# Nanobody mutations against a phage-related protein

Target, a phage-related protein: MKMPKPVEFRGSALDDLRSFPSDARREAGHQIDQVQNGHEPADWKPMPTVGKGVREIRIRDAGDAFRVIYVAKLGDTVYILHCFQKKTQKTAKGDLHLAEQRYRDLLKELGR

Starting nanobody, numbered sequentially along its chain: QVQLVESGGGLVQPGGSLRLSCAASGFAFRDYAMSWVRQAPGEGFEWVSSINIFGYTLDGDSAKGRFTTSRDDAKNTLYLQMSNLQPEDTGVYYCATSPNWRSLGGLQSWGQGTQVTVSS

The two are predicted to dock like this:
């Protein structure tokens, strides 16, 4: 049995995920567990505007949309870059910018 | 000085229910995945369930459909609600911090256990 990858939350991402409503938070926990075990999330899309290998986990709860932006191909760790509620059909520029900034900081920290 | 104290065990008849509690102290409980593990008389340890820091649970074969694991981070307490108990569920139930997978950090500590006896 393979050990799941460790997870690291960047910036305020852990606190932001903890602020999700309980069902959305639990579902995010489920999908992050899947990624830690080398599986793909149930519903995801690539986020090339944030960075290479970056993906967005898509979660719906009671008509609201939640997002977890992550990257898992920079090593043996799953990096959670940003967690937020999507208020409109388009992802807010602030959320994309924050995720991109955290991705760049992560690459610098890893010597990339 | 990590401390885990299980409680809520006892004697029940087959088909009965129990709610076990695990009071945690000495560490940041909300940051750790937690597990329930049991040991029947004369047998090894059997994993019952785990719960990550966001509330997602994984259940062992013995727990599926009958046991529910939950956590209350405000009270630093882990719970196991057991239903439809059978004699083969008899044993000592322990709570433990899980190894570092599914959590932000790794910490392996076990409580002293609480006895569950299912007998007519």
């Amino acid at each position: 049995m393979k050990m799941p990858k460790p997870v690291e939350f960047r910036g305020s991402a852990l606190d932001d995920l903890r602020s999700f409503p309980s069902d959305a938070r639990r579902e995010a926990g489920h999908q992050i567990d899947q990624v830690q075990n080398g599986h793909e999330p149930a519903d995801w899309k690539p986020m090339p505007t944030v960075g290479k290998g970056v993906r967005e986990i898509r979660i719906r709860d009671a008509g609201d949309a939640f997002r977890v932006i992550y990257v898992a191909k920079l090593g043996d760790t799953v990096y959670i870059l940003h967690c937020f509620q999507k208020k409109t059909q388009k992802t807010a520029k602030g959320d994309l910018h924050l995720a991109e900034q955290r991705y760049r900081d992560l690459l610098k920290e890893l010597g990339r | 000085q990590v401390q885990l104290v299980e409680s809520g065990g006892g004697l029940v008849q087959p088909g009965g229910s129990l709610r076990l509690s695990c009071a945690a102290s000495g560490f940041a409980f909300r940051d750790y995945a937690m597990s329930w593990v049991r040991q029947a008389p004369g047998e090894g340890f059997e994993w019952v369930s785990s719960i990550n820091i966001f509330g997602y649970t994984l259940d062992g074969d013995s727990a599926k459909g009958r046991f529910t694991t939950s956590r209350d981070d405000a009270k630093n307490t882990l719970y196991l609600q057991m239903s439809n108990l059978q004699p083969e569920d008899t044993g000592v139930y322990y709570c433990a911090t899980s190894p570092n997978w599914r959590s932000l950090g790794g910490l392996q500590s076990w409580g002293q256990g609480t006895q569950v006896t299912v007998s007519s």

All structures and binding effects described here are computed predictions, not measurements.

## Asp31Asn and Pro99Leu

Problem: Each variant mutates the template, the best nanobody to date, initially the starting sequence. Asp31 in CDR1 forms a salt bridge with target Arg18, while Pro99 in CDR3 has no consistent contact. What happens when they become asparagine and leucine?

Solution: The pair is predicted to destabilize the complex greatly, and the template stays. No reliable pose emerges. Asparagine lacks the charge for the salt bridge, a plausible cause, though this variant cannot separate the two mutations.

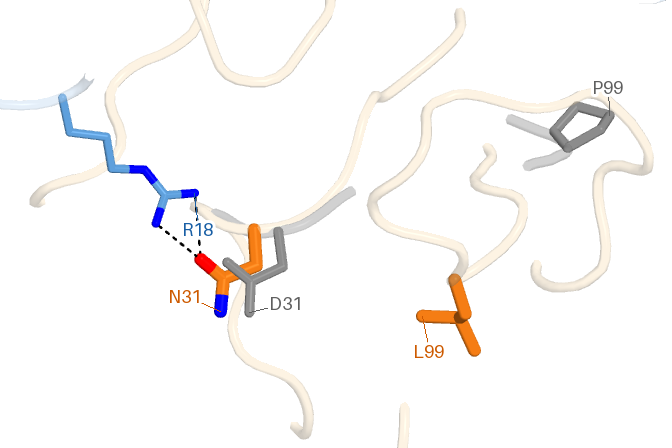
Asp31Asn and Pro99Leu with target Arg18; close-ups show old side chains in gray, new ones in orange and target residues in blue. Dashes in these pictures mark polar contacts in a single prediction; the text follows the consensus of the predictions, so the two can differ.

## Phe54Ile and Leu58Pro

Problem: In CDR2, Phe54 nestles among target Phe9, Leu14, Leu17, Arg25 and Gly29, and Leu58 grazes target Asp33. How do isoleucine and proline fare in their places?

Solution: Predicted binding is sharply reduced, and the nanobody cannot be placed with confidence. Isoleucine may fill the largely hydrophobic pocket poorly, proline may distort the backbone, or both.

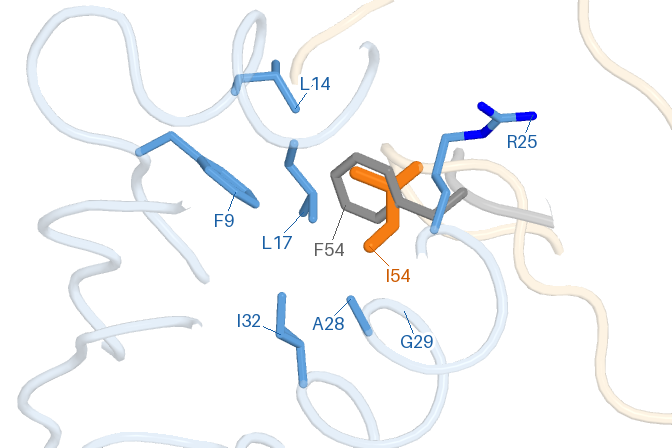
Phe54Ile with target Phe9, Leu14, Leu17, Arg25 and Gly29.

## Trp101Val

Problem: Trp101 in CDR3 only brushes target Pro4. Can the much smaller valine stand in?

Solution: The mutation is predicted to impair binding, and the pose becomes uncertain. So faint a contact hardly explains this. Valine, which branches next to the backbone, may favor a different loop shape.

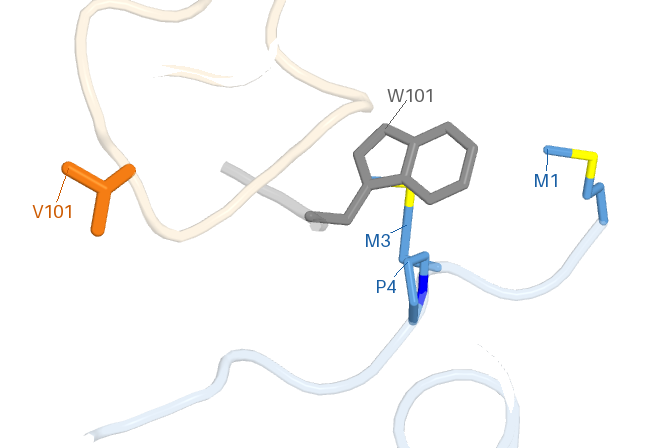
Trp101Val laid onto the template's pose, with target Met1, Met3 and Pro4.

## Phe54Met

Problem: Methionine is hydrophobic and flexible. Can it replace Phe54 in the pocket lined by target Phe9, Leu14 and Leu17?

Solution: This variant is predicted to be very harmful and yields no dependable pose. Hydrophobicity alone seems insufficient: the pocket probably favors the flat, rigid ring of phenylalanine.

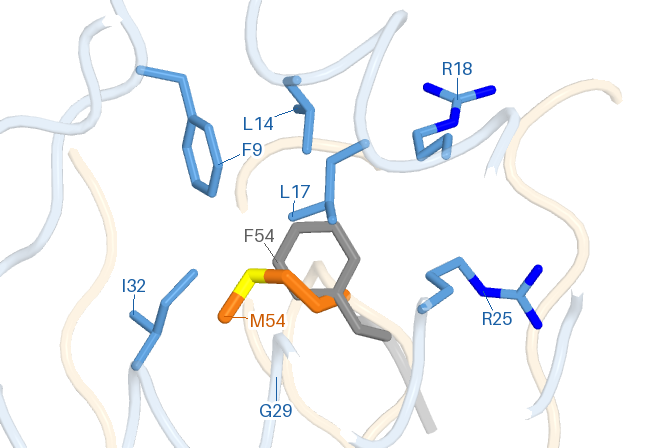
Phe54Met with target Phe9, Leu14, Leu17, Arg25 and Gly29.

## Arg102Asn

Problem: Arg102 in CDR3 makes a salt bridge with Asp33 on a target helix. What does asparagine do here?

Solution: It is predicted to destabilize the complex. Asn102 keeps no regular contact with the target, presumably because it has neither the reach nor the positive charge of arginine.

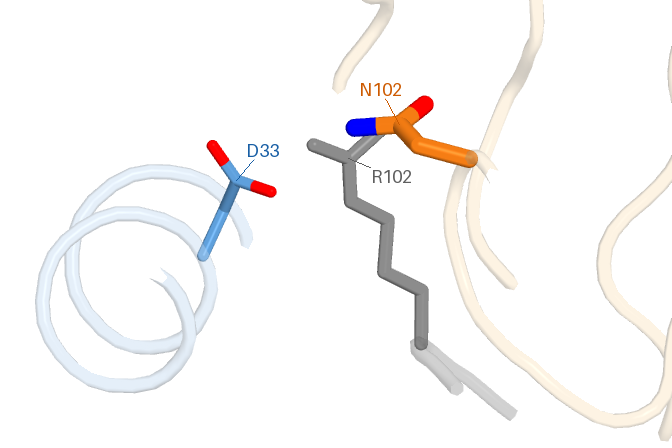
Arg102Asn with target Asp33, the old binder laid onto the new pose.

## Trp101Leu and Gly105Glu

Problem: Trp101 lies at the edge of target Pro4, and Gly105, also in CDR3, has no persistent contact. What follows from placing leucine at 101 and glutamate at 105?

Solution: Predicted binding is improved, and this variant becomes the template. Leu101 lightly touches target Asp33, while Glu105 rests against target Met3. Glutamate offers a side chain where glycine had none, and leucine may suit the loop better than valine does, but neither mutation can be credited alone.

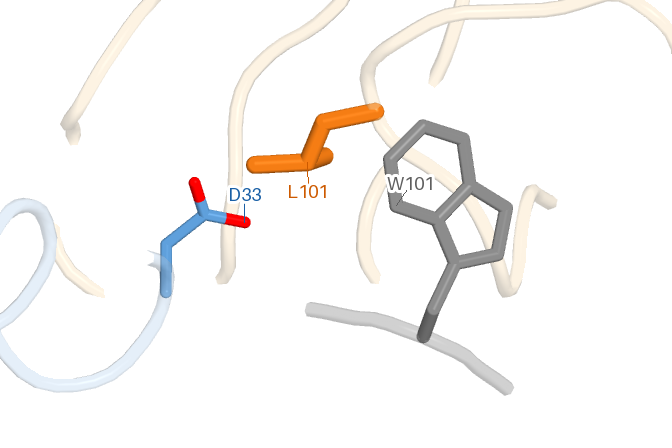
Trp101Leu with target Asp33, the old binder laid onto the new pose.

## Tyr56Gln

Problem: Tyr56 in CDR2 lies across Gly29, His30 and Asp33 of a target helix. How does glutamine compare?

Solution: Glutamine is predicted to impair binding severely, leaving the pose unresolved. A glycine exposes a flat patch on a helix, which an aromatic ring probably covers better than a slender polar chain can.

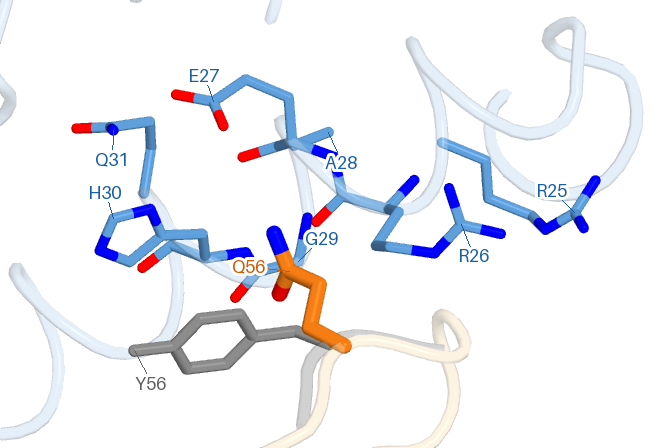
Tyr56Gln laid onto the template's pose, with target residues Arg25 through Gln31.

## Asn100Gly

Problem: Asn100 in CDR3 skims Met3 and Pro4 in the target's N-terminal loop. What is the effect of removing its side chain?

Solution: The change is predicted to be harmful. Gly100 has no lasting contact with the target. Besides giving up those light contacts, glycine may make CDR3 more flexible and so costlier to hold in place.

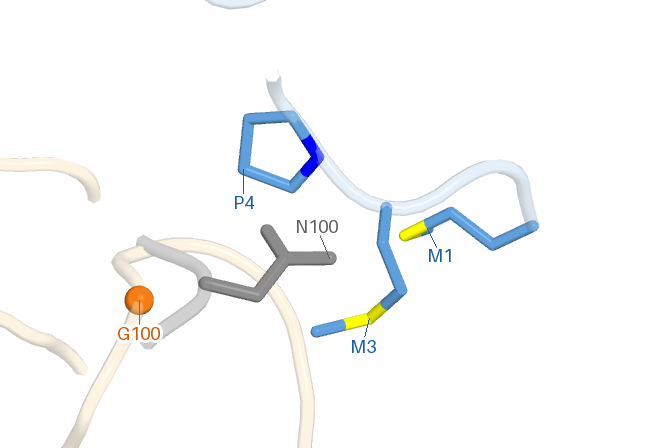
Asn100Gly with target Met1, Met3 and Pro4.

## Arg30Ser

Problem: Arg30 in CDR1 lies against target Arg18 and shares a backbone hydrogen bond with it, bringing two positive charges close together. How does a small, neutral serine fare?

Solution: Predicted binding is reduced. Ser30 only grazes target Arg18, and the hydrogen bond is gone. The packing and hydrogen bond apparently outweigh any repulsion, perhaps because the nanobody's neighboring Asp31 offsets the charge.

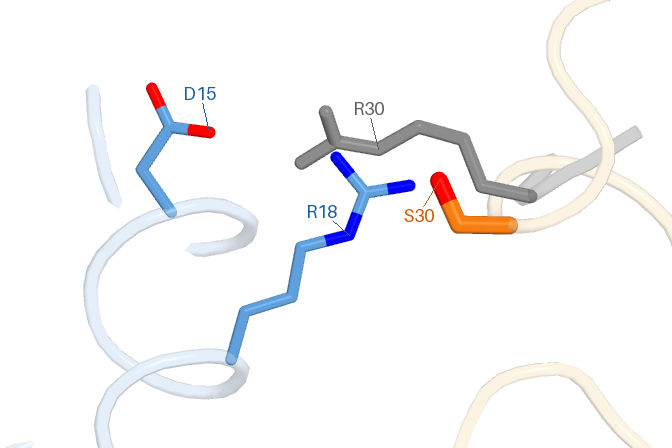
Arg30Ser with target Asp15 and Arg18.

## Phe54Tyr and Leu58Asn

Problem: Phe54 occupies the pocket by target Phe9, Leu14 and Leu17, and Leu58 just reaches target Asp33. What if the ring gains a hydroxyl and the leucine becomes asparagine?

Solution: Together they are predicted to destabilize the complex strongly, with no trustworthy pose. The hydroxyl may crowd the pocket or be buried without a partner, although Leu58Asn could also contribute.

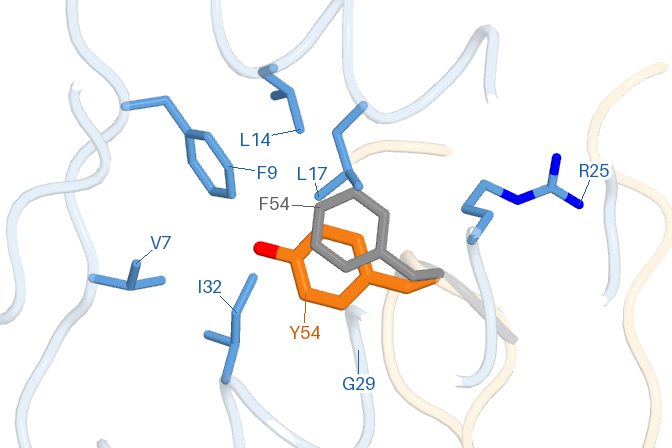
Phe54Tyr with target Val7, Phe9, Leu14, Leu17, Arg25 and Gly29.

## Pro99Leu

Problem: In the current template, Pro99 makes glancing contact with target Met3 and Pro4. What does leucine do here as a lone mutation?

Solution: It is predicted to stabilize the complex and is carried forward into the template. Leu99 settles against target Met3, a natural pairing of hydrophobic side chains. This points to Asp31Asn as the likelier source of harm in the first variant, though the template has changed since then.

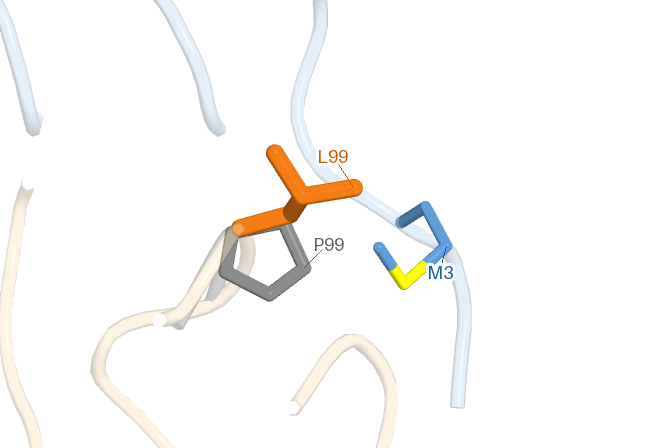
Pro99Leu with target Met3.

## Leu101Ile and Arg102Phe

Problem: Leu101 now rests on target Asp33, with which Arg102 forms its salt bridge. How does the interface respond to isoleucine and phenylalanine at these positions?

Solution: Predicted binding is greatly reduced. Ile101 loses steady contact, Phe102 merely brushes target Pro4 and Gln36, and the nanobody's Asn100 no longer sits against target Met3 and Pro4. Losing the salt bridge probably matters, as with Arg102Asn. Isoleucine also branches next to the backbone like valine, so both mutations may unsettle CDR3.

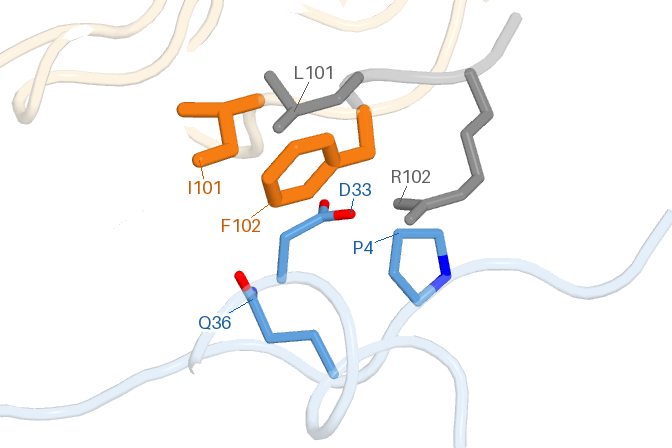
Leu101Ile and Arg102Phe with target Pro4, Asp33 and Gln36, the old binder laid onto the new pose.

## Asp31Gln

Problem: Asp31 pairs with the positive charge of target Arg18. Can glutamine, longer and able to hydrogen bond, take its role?

Solution: The mutation is predicted to be highly harmful, and no convincing pose is found. Here position 31 changes alone, and the result suggests that a neutral amide is a poor substitute for the salt bridge.

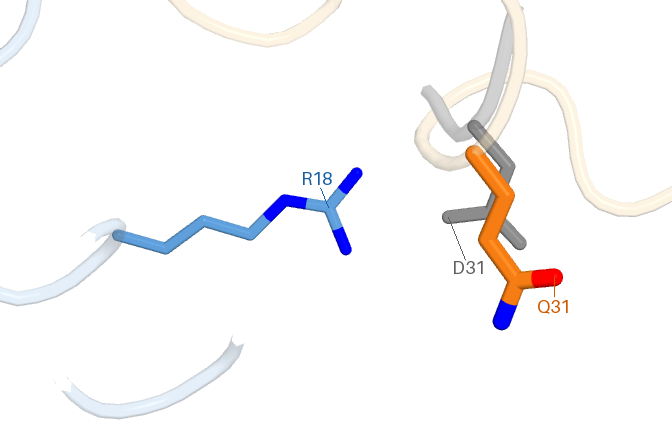
Asp31Gln with target Arg18.

## Asn100Gly and Glu105Ala

Problem: In this template Asn100 sits against target Met3 and Pro4, and Glu105 against Met3. What results from trimming them to glycine and alanine?

Solution: The pair is predicted to impair binding substantially. Gly100 keeps only a faint touch on target Pro4, and Ala105 contacts target Met1 instead. Both positions leave Met3, which likely loosens the hold on the N-terminal loop. Asn100Gly alone is predicted to be harmful in the earlier template, but the share due to Glu105Ala is unknown.

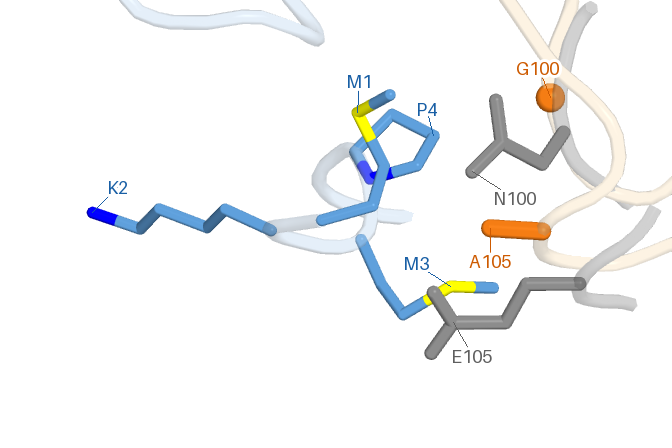
Asn100Gly and Glu105Ala with target Met1, Lys2, Met3 and Pro4.

## Phe54Asn

Problem: Phe54 contacts target Phe9, Leu14, Leu17, Arg25 and Gly29. What happens with a small, polar asparagine there?

Solution: Asparagine is predicted to destabilize the complex severely, and the binding pose is left in doubt. It would probably leave the pocket partly empty while placing an amide among nonpolar side chains.

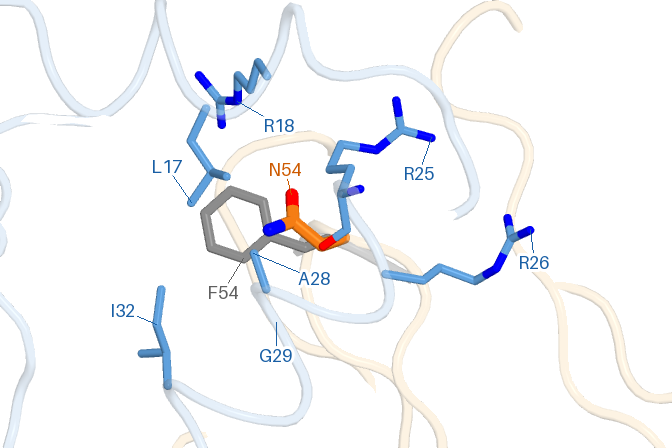
Phe54Asn laid onto the template's pose, with target Leu17, Arg18, Arg25 and Gly29.

## Asp31Tyr

Problem: An aromatic ring can stack against arginine. Can tyrosine replace the salt bridge between Asp31 and target Arg18?

Solution: Predicted binding is much reduced, with no well-defined pose to show any stacking. Asparagine, glutamine and tyrosine all lack a negative charge, the simplest explanation for their similar outcomes.

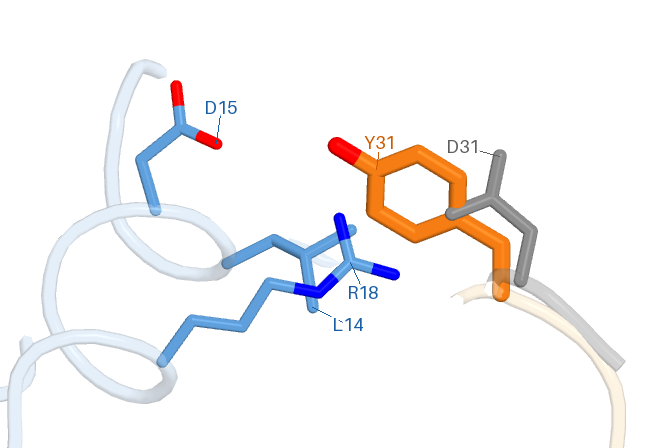
Asp31Tyr laid onto the template's pose, with target Leu14, Asp15 and Arg18.

## Gly55Asp

Problem: Gly55, between Phe54 and Tyr56 in CDR2, makes marginal contact with target Arg26. What does aspartate do in this position?

Solution: It is predicted to improve binding, and the variant becomes the template. Asp55 forms a salt bridge with target Arg25 and a backbone hydrogen bond with target Arg26. Its negative charge probably suits this basic stretch of helix, and both neighboring rings keep their packing.

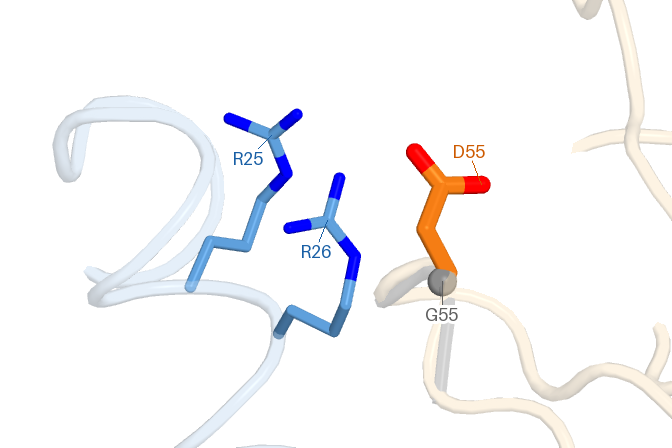
Gly55Asp with target Arg25 and Arg26.

## The final design

The best design overall carries Gly55Asp, Pro99Leu, Trp101Leu and Gly105Glu. Its predicted binding is greatly improved over the start, and its interface is modelled with confidence.

Final nanobody: QVQLVESGGGLVQPGGSLRLSCAASGFAFRDYAMSWVRQAPGEGFEWVSSINIFDYTLDGDSAKGRFTTSRDDAKNTLYLQMSNLQPEDTGVYYCATSLNLRSLEGLQSWGQGTQVTVSS

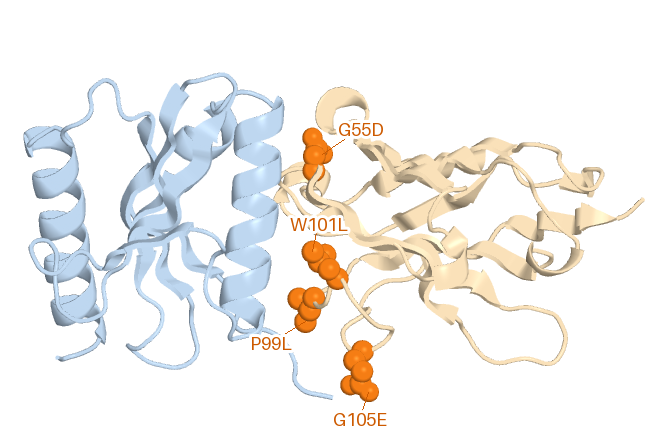
The final complex, with the target in pale blue, the binder in pale orange and side chains that differ from the start as orange spheres.

## What this target wants from a binder

The predictions favor an aromatic core in CDR2: phenylalanine at 54 in the pocket around target Phe9, Leu14 and Leu17, and tyrosine at 56 over target Gly29, His30 and Asp33. Between mutations, the nanobody's Asn52 goes untested, and it retains its hydrogen bond to the backbone of target Gly29.

Around this core they favor complementary charges, with Asp31 facing target Arg18, Asp55 facing target Arg25, and Arg102 facing target Asp33. The nanobody's Arg30 is also preferred to serine, despite the like charge nearby.

In CDR3 they favor side chains large enough to cover the target's N-terminal loop. Leu99, Asn100 and Glu105 gather around target Met3, while Leu101 rests on target Asp33. The support for Leu101 and Glu105 comes from their introduction as a pair.

The predictions argue against replacing either aromatic ring, neutralizing position 31 or 102, and cutting position 100 back to glycine. More tentatively, they disfavor side chains that branch next to the backbone at 101. The mutations predicted to be helpful all lie at positions that previously had little or no contact, and they leave the established anchors in place.